# Editing a minibinder against the toxin RelE

The target was the addiction module toxin RelE from Actinomycetota.

Target sequence: MLKSVFRTTQFKKDFKALLKKHYNPDKLRQAIDTLMAQDKQLLSTKYRDHQLTGSWRGYREIHIEGDWLVIYRVEKQELQLVLTRTGSHDDLF

Starting binder sequence: MRIIMTEDAKQAKKYLKKADMVVVYDLKKKEVKVLVSKKAKVDKRKLRRFIRAARKIVKEVDSEEKFFRRGVRALREAGLDPEQVYHDGPDLV

Modelled complex:
């Protein structure tokens, strides 16, 4: 179980843009709760959690619904969730 | 115990409605202020240990992420043992 959550500046900007597009913030909250719990079965199935490669090496991504993604990393020494980006595939790549 | 850390002093009273403790820091002024909810029961010796550590950290780091990471460790080392710590906003809870 992770112990803390840090949102990057860009993540906060990304989320505000999604709110203007009427994305449901409760879906993001549910995804963050699942990440904090480190529910590997739910992450692998519902959220299709996986490693990123290339310039994103060291980061992971989950799929909230449709093409809505969250890019994150875990700082394992302090068990900190770092929420890095969110948005559609085209927005982030 | 729910704890929020923030550099945004204007939000501190709002965050205290949703948390037992709010740590407000300023990287430019190298200052830390800790607000504790009247309903929270916090060991004063542990709180003092944390405040001393946090004041050292704010002088040593150059980013919000670094302050938060070391600050969460300092909470545990002081014996406060929070359940979860958030940087900014109750919106992630």
């Amino acid at each position: 179980m992770l112990k803390s959550v840090f949102r990057t500046t860009q993540f906060k900007k990304d989320f505000k843009a999604l709110l203007k597009k009427h994305y449901n913030p409760d879906k993001l909250r549910q995804a963050i709760d699942t990440l904090m719990a480190q529910d590997k079965q739910l992450l692998s199935t519902k959220y299709r959690d996986h490693q990123l490669t290339g310039s994103w090496r060291g980061y992971r991504e989950i799929h909230i619904e449709g093409d809505w993604l969250v890019i994150y990393r875990v700082e394992k020494q302090e068990l900190q969730l770092v929420l890095t980006r969110t948005g559609s595939h085209d927005d982030l790549f | 115990m729910r704890i929020i850390m923030t550099e945004d002093a204007k939000q501190a009273k709002k965050y205290l409605k949703k948390a037992d403790m709010v740590v407000v820091y300023d990287l430019k002024k190298k200052e830390v202020k800790v607000l504790v909810s009247k309903k929270a029961k916090v060991d004063k010796r542990k709180l003092r240990r944390f405040i001393r550590a946090a004041r050292k950290i704010v002088k040593e780091v150059d980013s919000e992420e670094k302050f938060f990471r070391r600050g969460v460790r300092a909470l545990r080392e002081a014996g406060l043992d929070p359940e979860q710590v958030y940087h900014d906003g109750p919106d992630l809870v």

All structures and binding outcomes here were computed, and none was measured.

## Phenylalanine 68 to glycine, arginine 73 to tryptophan, glutamate 83 to arginine

Compared with the parent (the best design so far, initially the starting binder), the candidate carrying Gly68, Trp73 and Arg83 showed a large loss of predicted affinity. In the binder's third helix, Phe68 had covered target Ser4, Val5, Phe6 and Gln80, while Arg73 had formed a salt bridge with target Glu78. The candidate could not be placed reliably on RelE. Glycine removes the ring and tends to destabilize helices, but no single edit could be blamed.

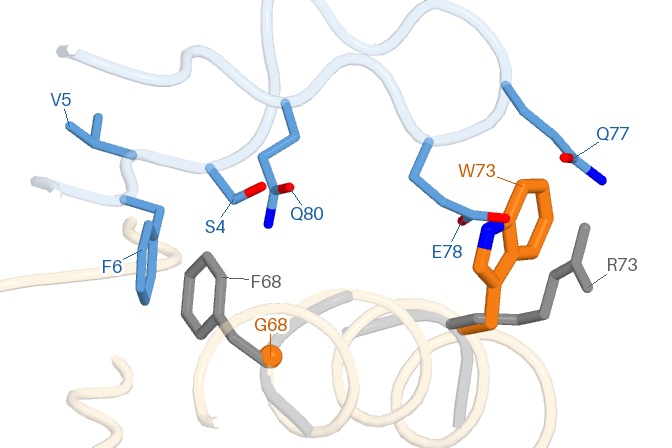
Phenylalanine 68 to glycine and arginine 73 to tryptophan, overlaid on the parent's pose, with old side chains gray, new ones orange and target residues, including Phe6 and Glu78, blue. The close-ups each come from a single predicted structure, whose polar contacts are dashed; the text counts only contacts that most of the models share.

## Glutamate 64 to tryptophan, glutamate 83 to tyrosine, aspartate 88 to glutamate

The candidate with Trp64, Tyr83 and Glu88 was a steep regression in predicted binding. Binder Glu64 had rested against target Phe6, and binder Asp88 had paired with target Lys12. No dependable complex emerged. Bulk at 64 or a longer acid at 88 may have fitted poorly, though neither was tested alone.

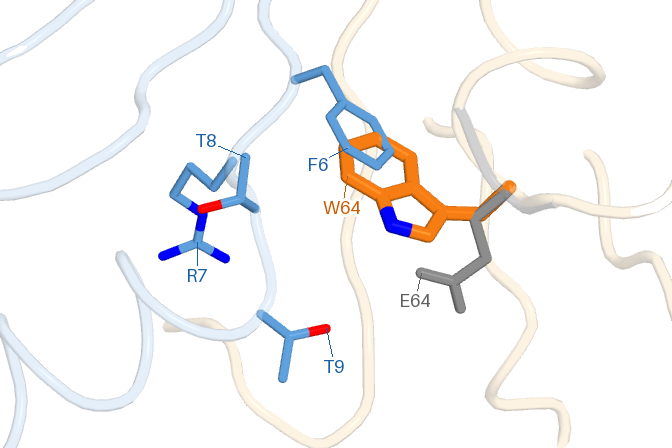
Glutamate 64 to tryptophan, overlaid on the parent's pose near target Phe6, Arg7, Thr8 and Thr9.

## Phenylalanine 68 to methionine, arginine 73 to asparagine, arginine 76 to glutamate

With Met68, Asn73 and Glu76, predicted binding worsened. Both binder arginines had formed salt bridges with target Glu78, so the edits replaced favorable charges with a possible repulsion while also removing the ring at 68. The binding mode was uncertain, leaving that explanation tentative.

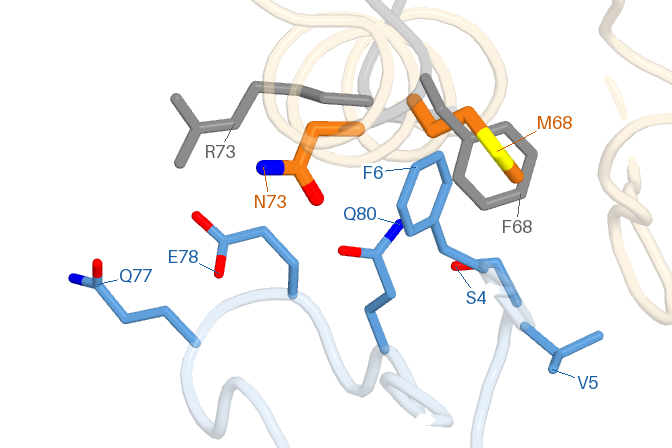
Phenylalanine 68 to methionine and arginine 73 to asparagine, beside target Phe6, Glu78 and Gln80.

## Arginine 69 to leucine

Relative to the parent, the binder carrying Leu69 showed a large gain in predicted affinity. Leucine lay against target Glu75 and Glu78, as arginine had. The arginine had formed no salt bridge with either, so a compact, helix-friendly hydrophobic side chain may have filled the space more economically. Farther away, binder Asp91 gained a backbone hydrogen bond to target Arg7, and binder Leu92 reached target Leu28 and Arg29. This candidate became the parent.

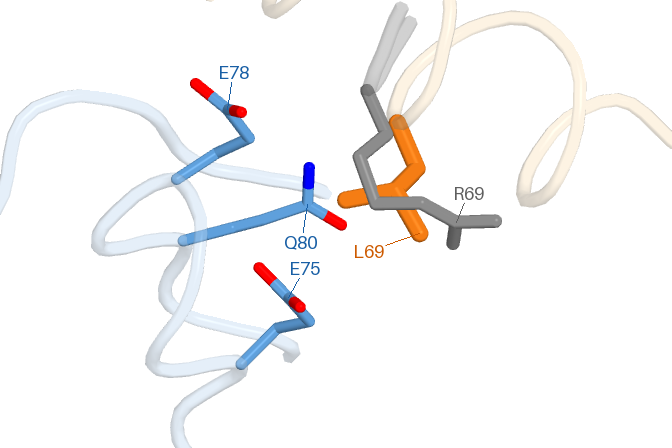
Arginine 69 to leucine, beside target Glu75, Glu78 and Gln80.

## Glutamine 11 to glutamate, phenylalanine 68 to histidine, aspartate 91 to asparagine

Together, Glu11, His68 and Asn91 were a major predicted regression from the parent. His68 stayed against target Phe6 and hydrogen-bonded to target Gln80 and the Val5 backbone. However, backbone hydrogen bonds disappeared between binder Val85 and target Lys3, and between binder positions 89 and 91 and target Arg7. The new polar contacts may not have offset these losses.

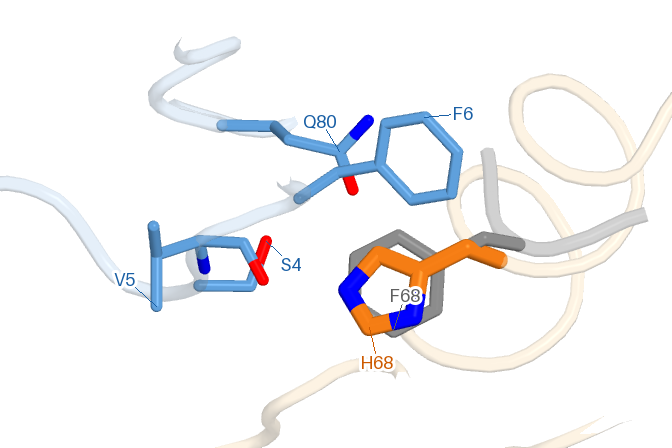
Phenylalanine 68 to histidine, among target Ser4, Val5, Phe6 and Gln80.

## Valine 85 to tyrosine, leucine 92 to tryptophan

Modelled binding worsened sharply with Tyr85 and Trp92. Val85, in the binder's fourth strand, had paired its backbone with target Lys3 and Val5, while binder Leu92 had nestled against target Phe15, Leu28 and Arg29. The candidate had no trustworthy placement. Either large aromatic might have crowded its site.

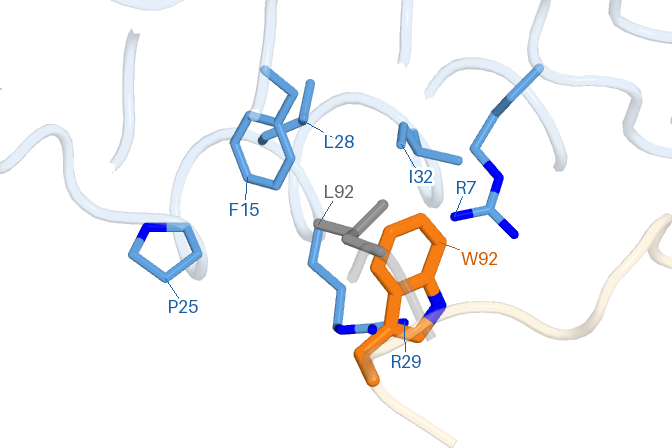
Leucine 92 to tryptophan, overlaid on the parent's pose near target Phe15, Leu28, Arg29 and Ile32.

## Glutamine 11 to glutamate, glutamine 84 to arginine, aspartate 91 to asparagine

Against the parent, the binder with Glu11, Arg84 and Asn91 gained predicted affinity. Gln84 had only grazed target Lys3 and Met36, whereas the longer arginine settled against Met36. Glu11 made no lasting target contact, and Asn91 lost the backbone bond to target Arg7. Binder Val72 also gained contact with target Glu78, and binder Leu92 shifted toward target Val5 and Arg7. Since Glu11 and Asn91 had also appeared in a losing candidate, Arg84 was a plausible contributor, though not isolated. All three edits were carried forward.

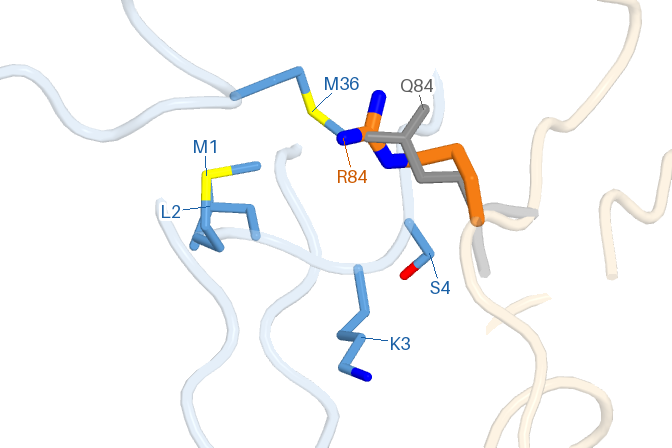
Glutamine 84 to arginine, near target Leu2, Lys3 and Met36.

## Proline 82 to valine

Val82 was a severe step back in predicted binding. Both residues merely brushed target Lys3, so local contacts did not explain the result. Elsewhere, some contacts formed, but binder Tyr86 left target Val5 and binder Leu92 lost its backbone bond to target Arg7. Proline's rigidity may have held the loop that positions the binder's fourth strand.

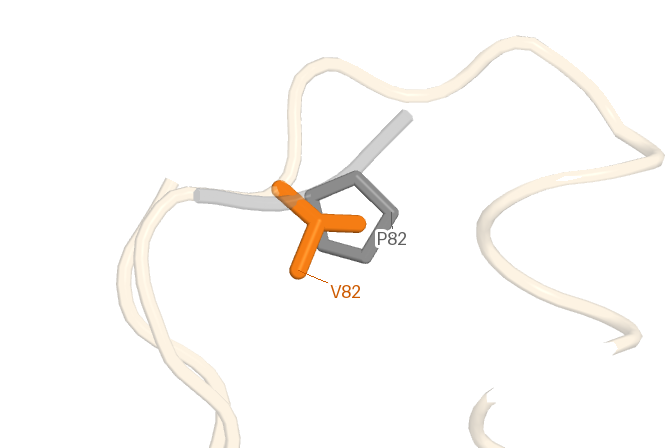
Proline 82 to valine, with no target residue near enough to be drawn.

## Histidine 87 to phenylalanine

Predicted binding worsened greatly with Phe87. Binder His87 had paired its backbone with target Val5 and leaned against target Phe6. Although phenylalanine offers the same backbone groups, no convincing complex was found. This suggested that histidine's smaller size or polar ring mattered here.

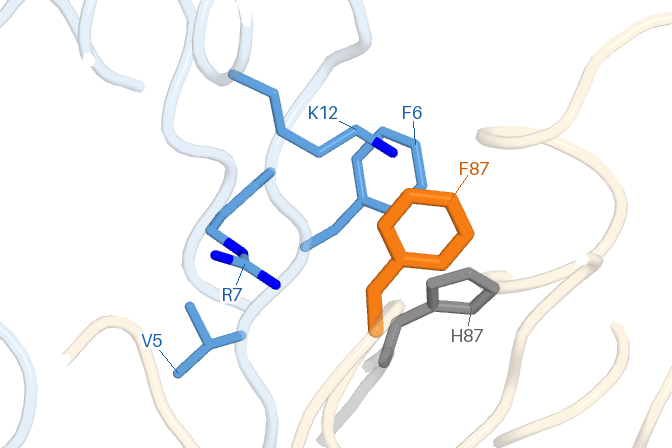
Histidine 87 to phenylalanine, beside target Val5, Phe6, Arg7 and Lys12.

## Arginine 84 to glutamine, asparagine 91 to aspartate

Compared with the parent, the binder reverting to Gln84 and Asp91 showed a large loss of predicted affinity. Position 84 lost its contact with target Met36, and binder Asp88 lost a backbone bond to target Arg7. Position 91 only skimmed Arg7 either way. The result supported keeping Arg84 and Asn91 as a pair, with the contacts pointing toward the arginine.

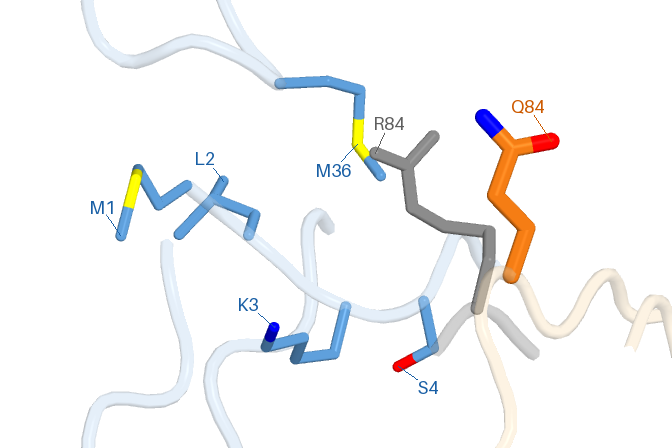
Arginine 84 to glutamine, near target Leu2, Lys3 and Met36.

## Lysine 56 to arginine, glutamate 64 to glutamine

The candidate with Arg56 and Gln64 was a predicted improvement on the parent. Position 56, in the binder's second helix, had no persistent target contact, and Gln64 lay against target Phe6 as glutamate had. The contacts therefore did not explain the gain, although a neutral amide may suit an aromatic neighbor better than a charged acid does. Both edits entered the parent.

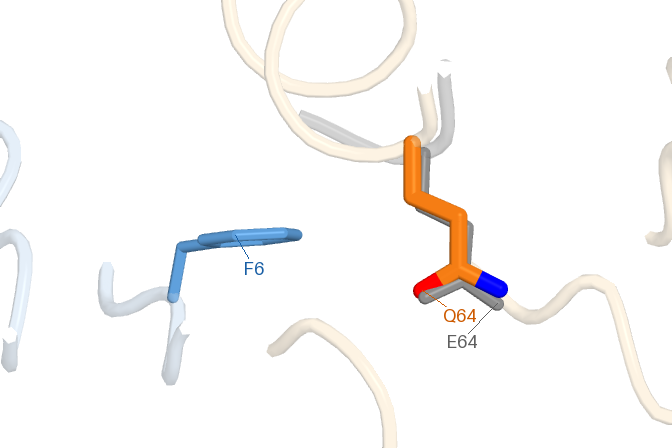
Glutamate 64 to glutamine, beside target Phe6.

## Arginine 76 to valine, glutamate 83 to arginine

With Val76 and Arg83, computed binding became far worse. The short, neutral valine could not replace the salt bridge from binder Arg76 to target Glu78. Position 83 remained at the fringe of target Lys3, but now put like charges near each other. Either electrostatic change could have contributed.

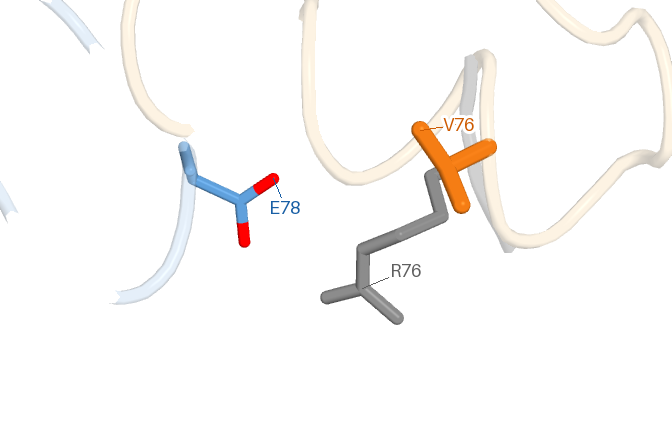
Arginine 76 to valine, near target Glu78.

## Lysine 66 to alanine, phenylalanine 68 to histidine

Relative to the parent, the binder carrying Ala66 and His68 showed a gain in predicted affinity. His68 kept contact with target Phe6 and hydrogen-bonded to target Ser4. Binder Leu69 and Val72 now met target Gln80, with Leu69 adding a backbone hydrogen bond, perhaps because the smaller ring left room. Ala66 had no regular target contact but may have stabilized the helix. His68 had earlier appeared in a much poorer candidate, so its value could not be separated from its context. Both edits were kept.

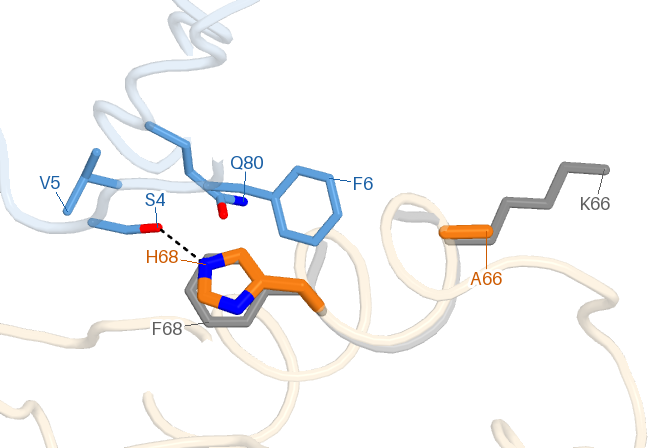
Phenylalanine 68 to histidine and lysine 66 to alanine, with target Ser4, Val5, Phe6 and Gln80.

## Glutamine 64 to arginine, histidine 68 to tyrosine

Arg64 with Tyr68 was a large regression in modelled binding. Both parent residues had touched target Phe6, and His68 had bonded to target Ser4. Larger side chains may have crowded this patch, but the candidate's position was too uncertain to tell.

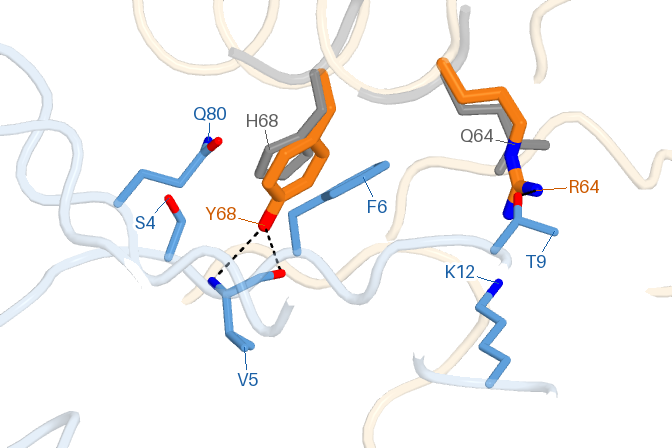
Histidine 68 to tyrosine and glutamine 64 to arginine, near target Ser4, Phe6, Lys12 and Gln80.

## Leucine 92 to phenylalanine

Predicted binding worsened with Phe92. Leucine had contacted target Val5, Arg7 and Ile32. The ring reached target Phe15 but gave up Val5 and the backbone bond to Arg7, while binder Val93 lost target Phe15 and Leu28. Phenylalanine seemed to gain its new contact at its neighbor's expense.

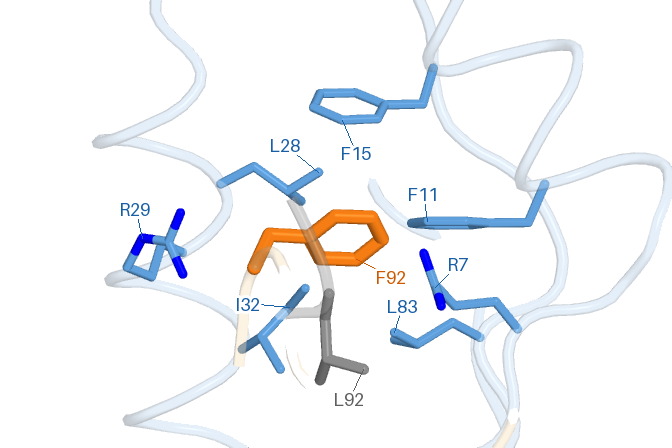
Leucine 92 to phenylalanine, among target Arg7, Phe15, Leu28 and Ile32.

## Glutamine 64 to phenylalanine, glutamate 65 to tryptophan

Against the parent, the binder with Phe64 and Trp65 showed a large loss of predicted affinity. Gln64 and Glu65 had both bordered target Phe6, and Glu65 had formed a salt bridge with the target's Arg73. No reliable arrangement emerged, possibly because of the lost charge pair, the added bulk or both.

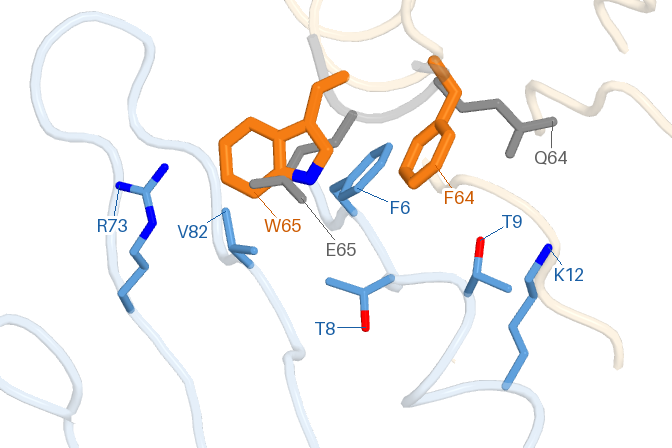
Glutamate 65 to tryptophan and glutamine 64 to phenylalanine, near target Phe6, Arg73 and Val82.

## The resulting design

The best design was the candidate that introduced Ala66 and His68, and it also inherited Glu11, Arg56, Gln64, Leu69, Arg84 and Asn91. Its predicted binding was far better than the starting binder's, and its interface was modelled with confidence.

Final binder sequence: MRIIMTEDAKEAKKYLKKADMVVVYDLKKKEVKVLVSKKAKVDKRKLRRFIRAARRIVKEVDSQEAFHLRGVRALREAGLDPERVYHDGPNLV

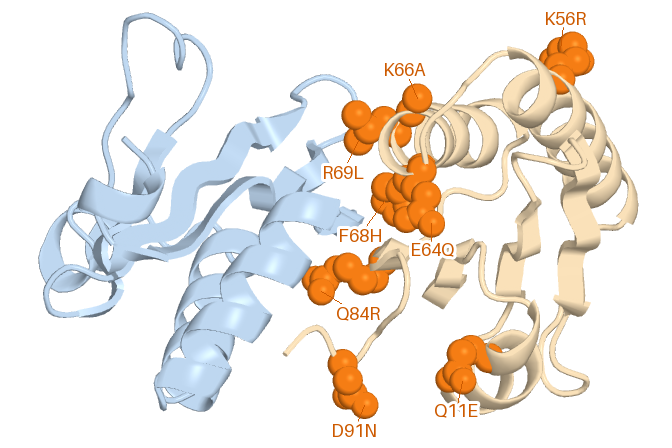
The final complex, with the target pale blue, the binder pale orange and side chains that differ from the start as orange spheres.

## What the predictions favored against RelE

Along the binder's third helix, the predictions favored moderately sized polar residues around target Phe6: Gln64, Glu65 (also paired with target Arg73) and, alongside Ala66, His68. Phenylalanine also served at 68. Leucine at 69 gave the only gain traced to a single edit, and it ended up beside Val72 against target Gln80. Binder arginines at 73 and 76 complemented target Glu78.

In the binder's fourth strand, the favored arrangement paired the backbones of Val85 and His87 with the target's Lys3 to Val5 segment, with proline at 82 leading in and the long Arg84 reaching target Met36. Beyond the strand, binder Asp88 supplied an acid for target Lys12, while the aliphatic Leu92 and Val93 covered the target's hydrophobic patch around Phe15, Leu28 and Ile32.

The predictions disfavored valine at binder position 82 and phenylalanine at 87 or 92, each tested alone. Combined edits also argued, less specifically, against bulky replacements at 64, 65 and 85, glycine, methionine or tyrosine at 68, and removing the charged partners of target Glu78 and Arg73.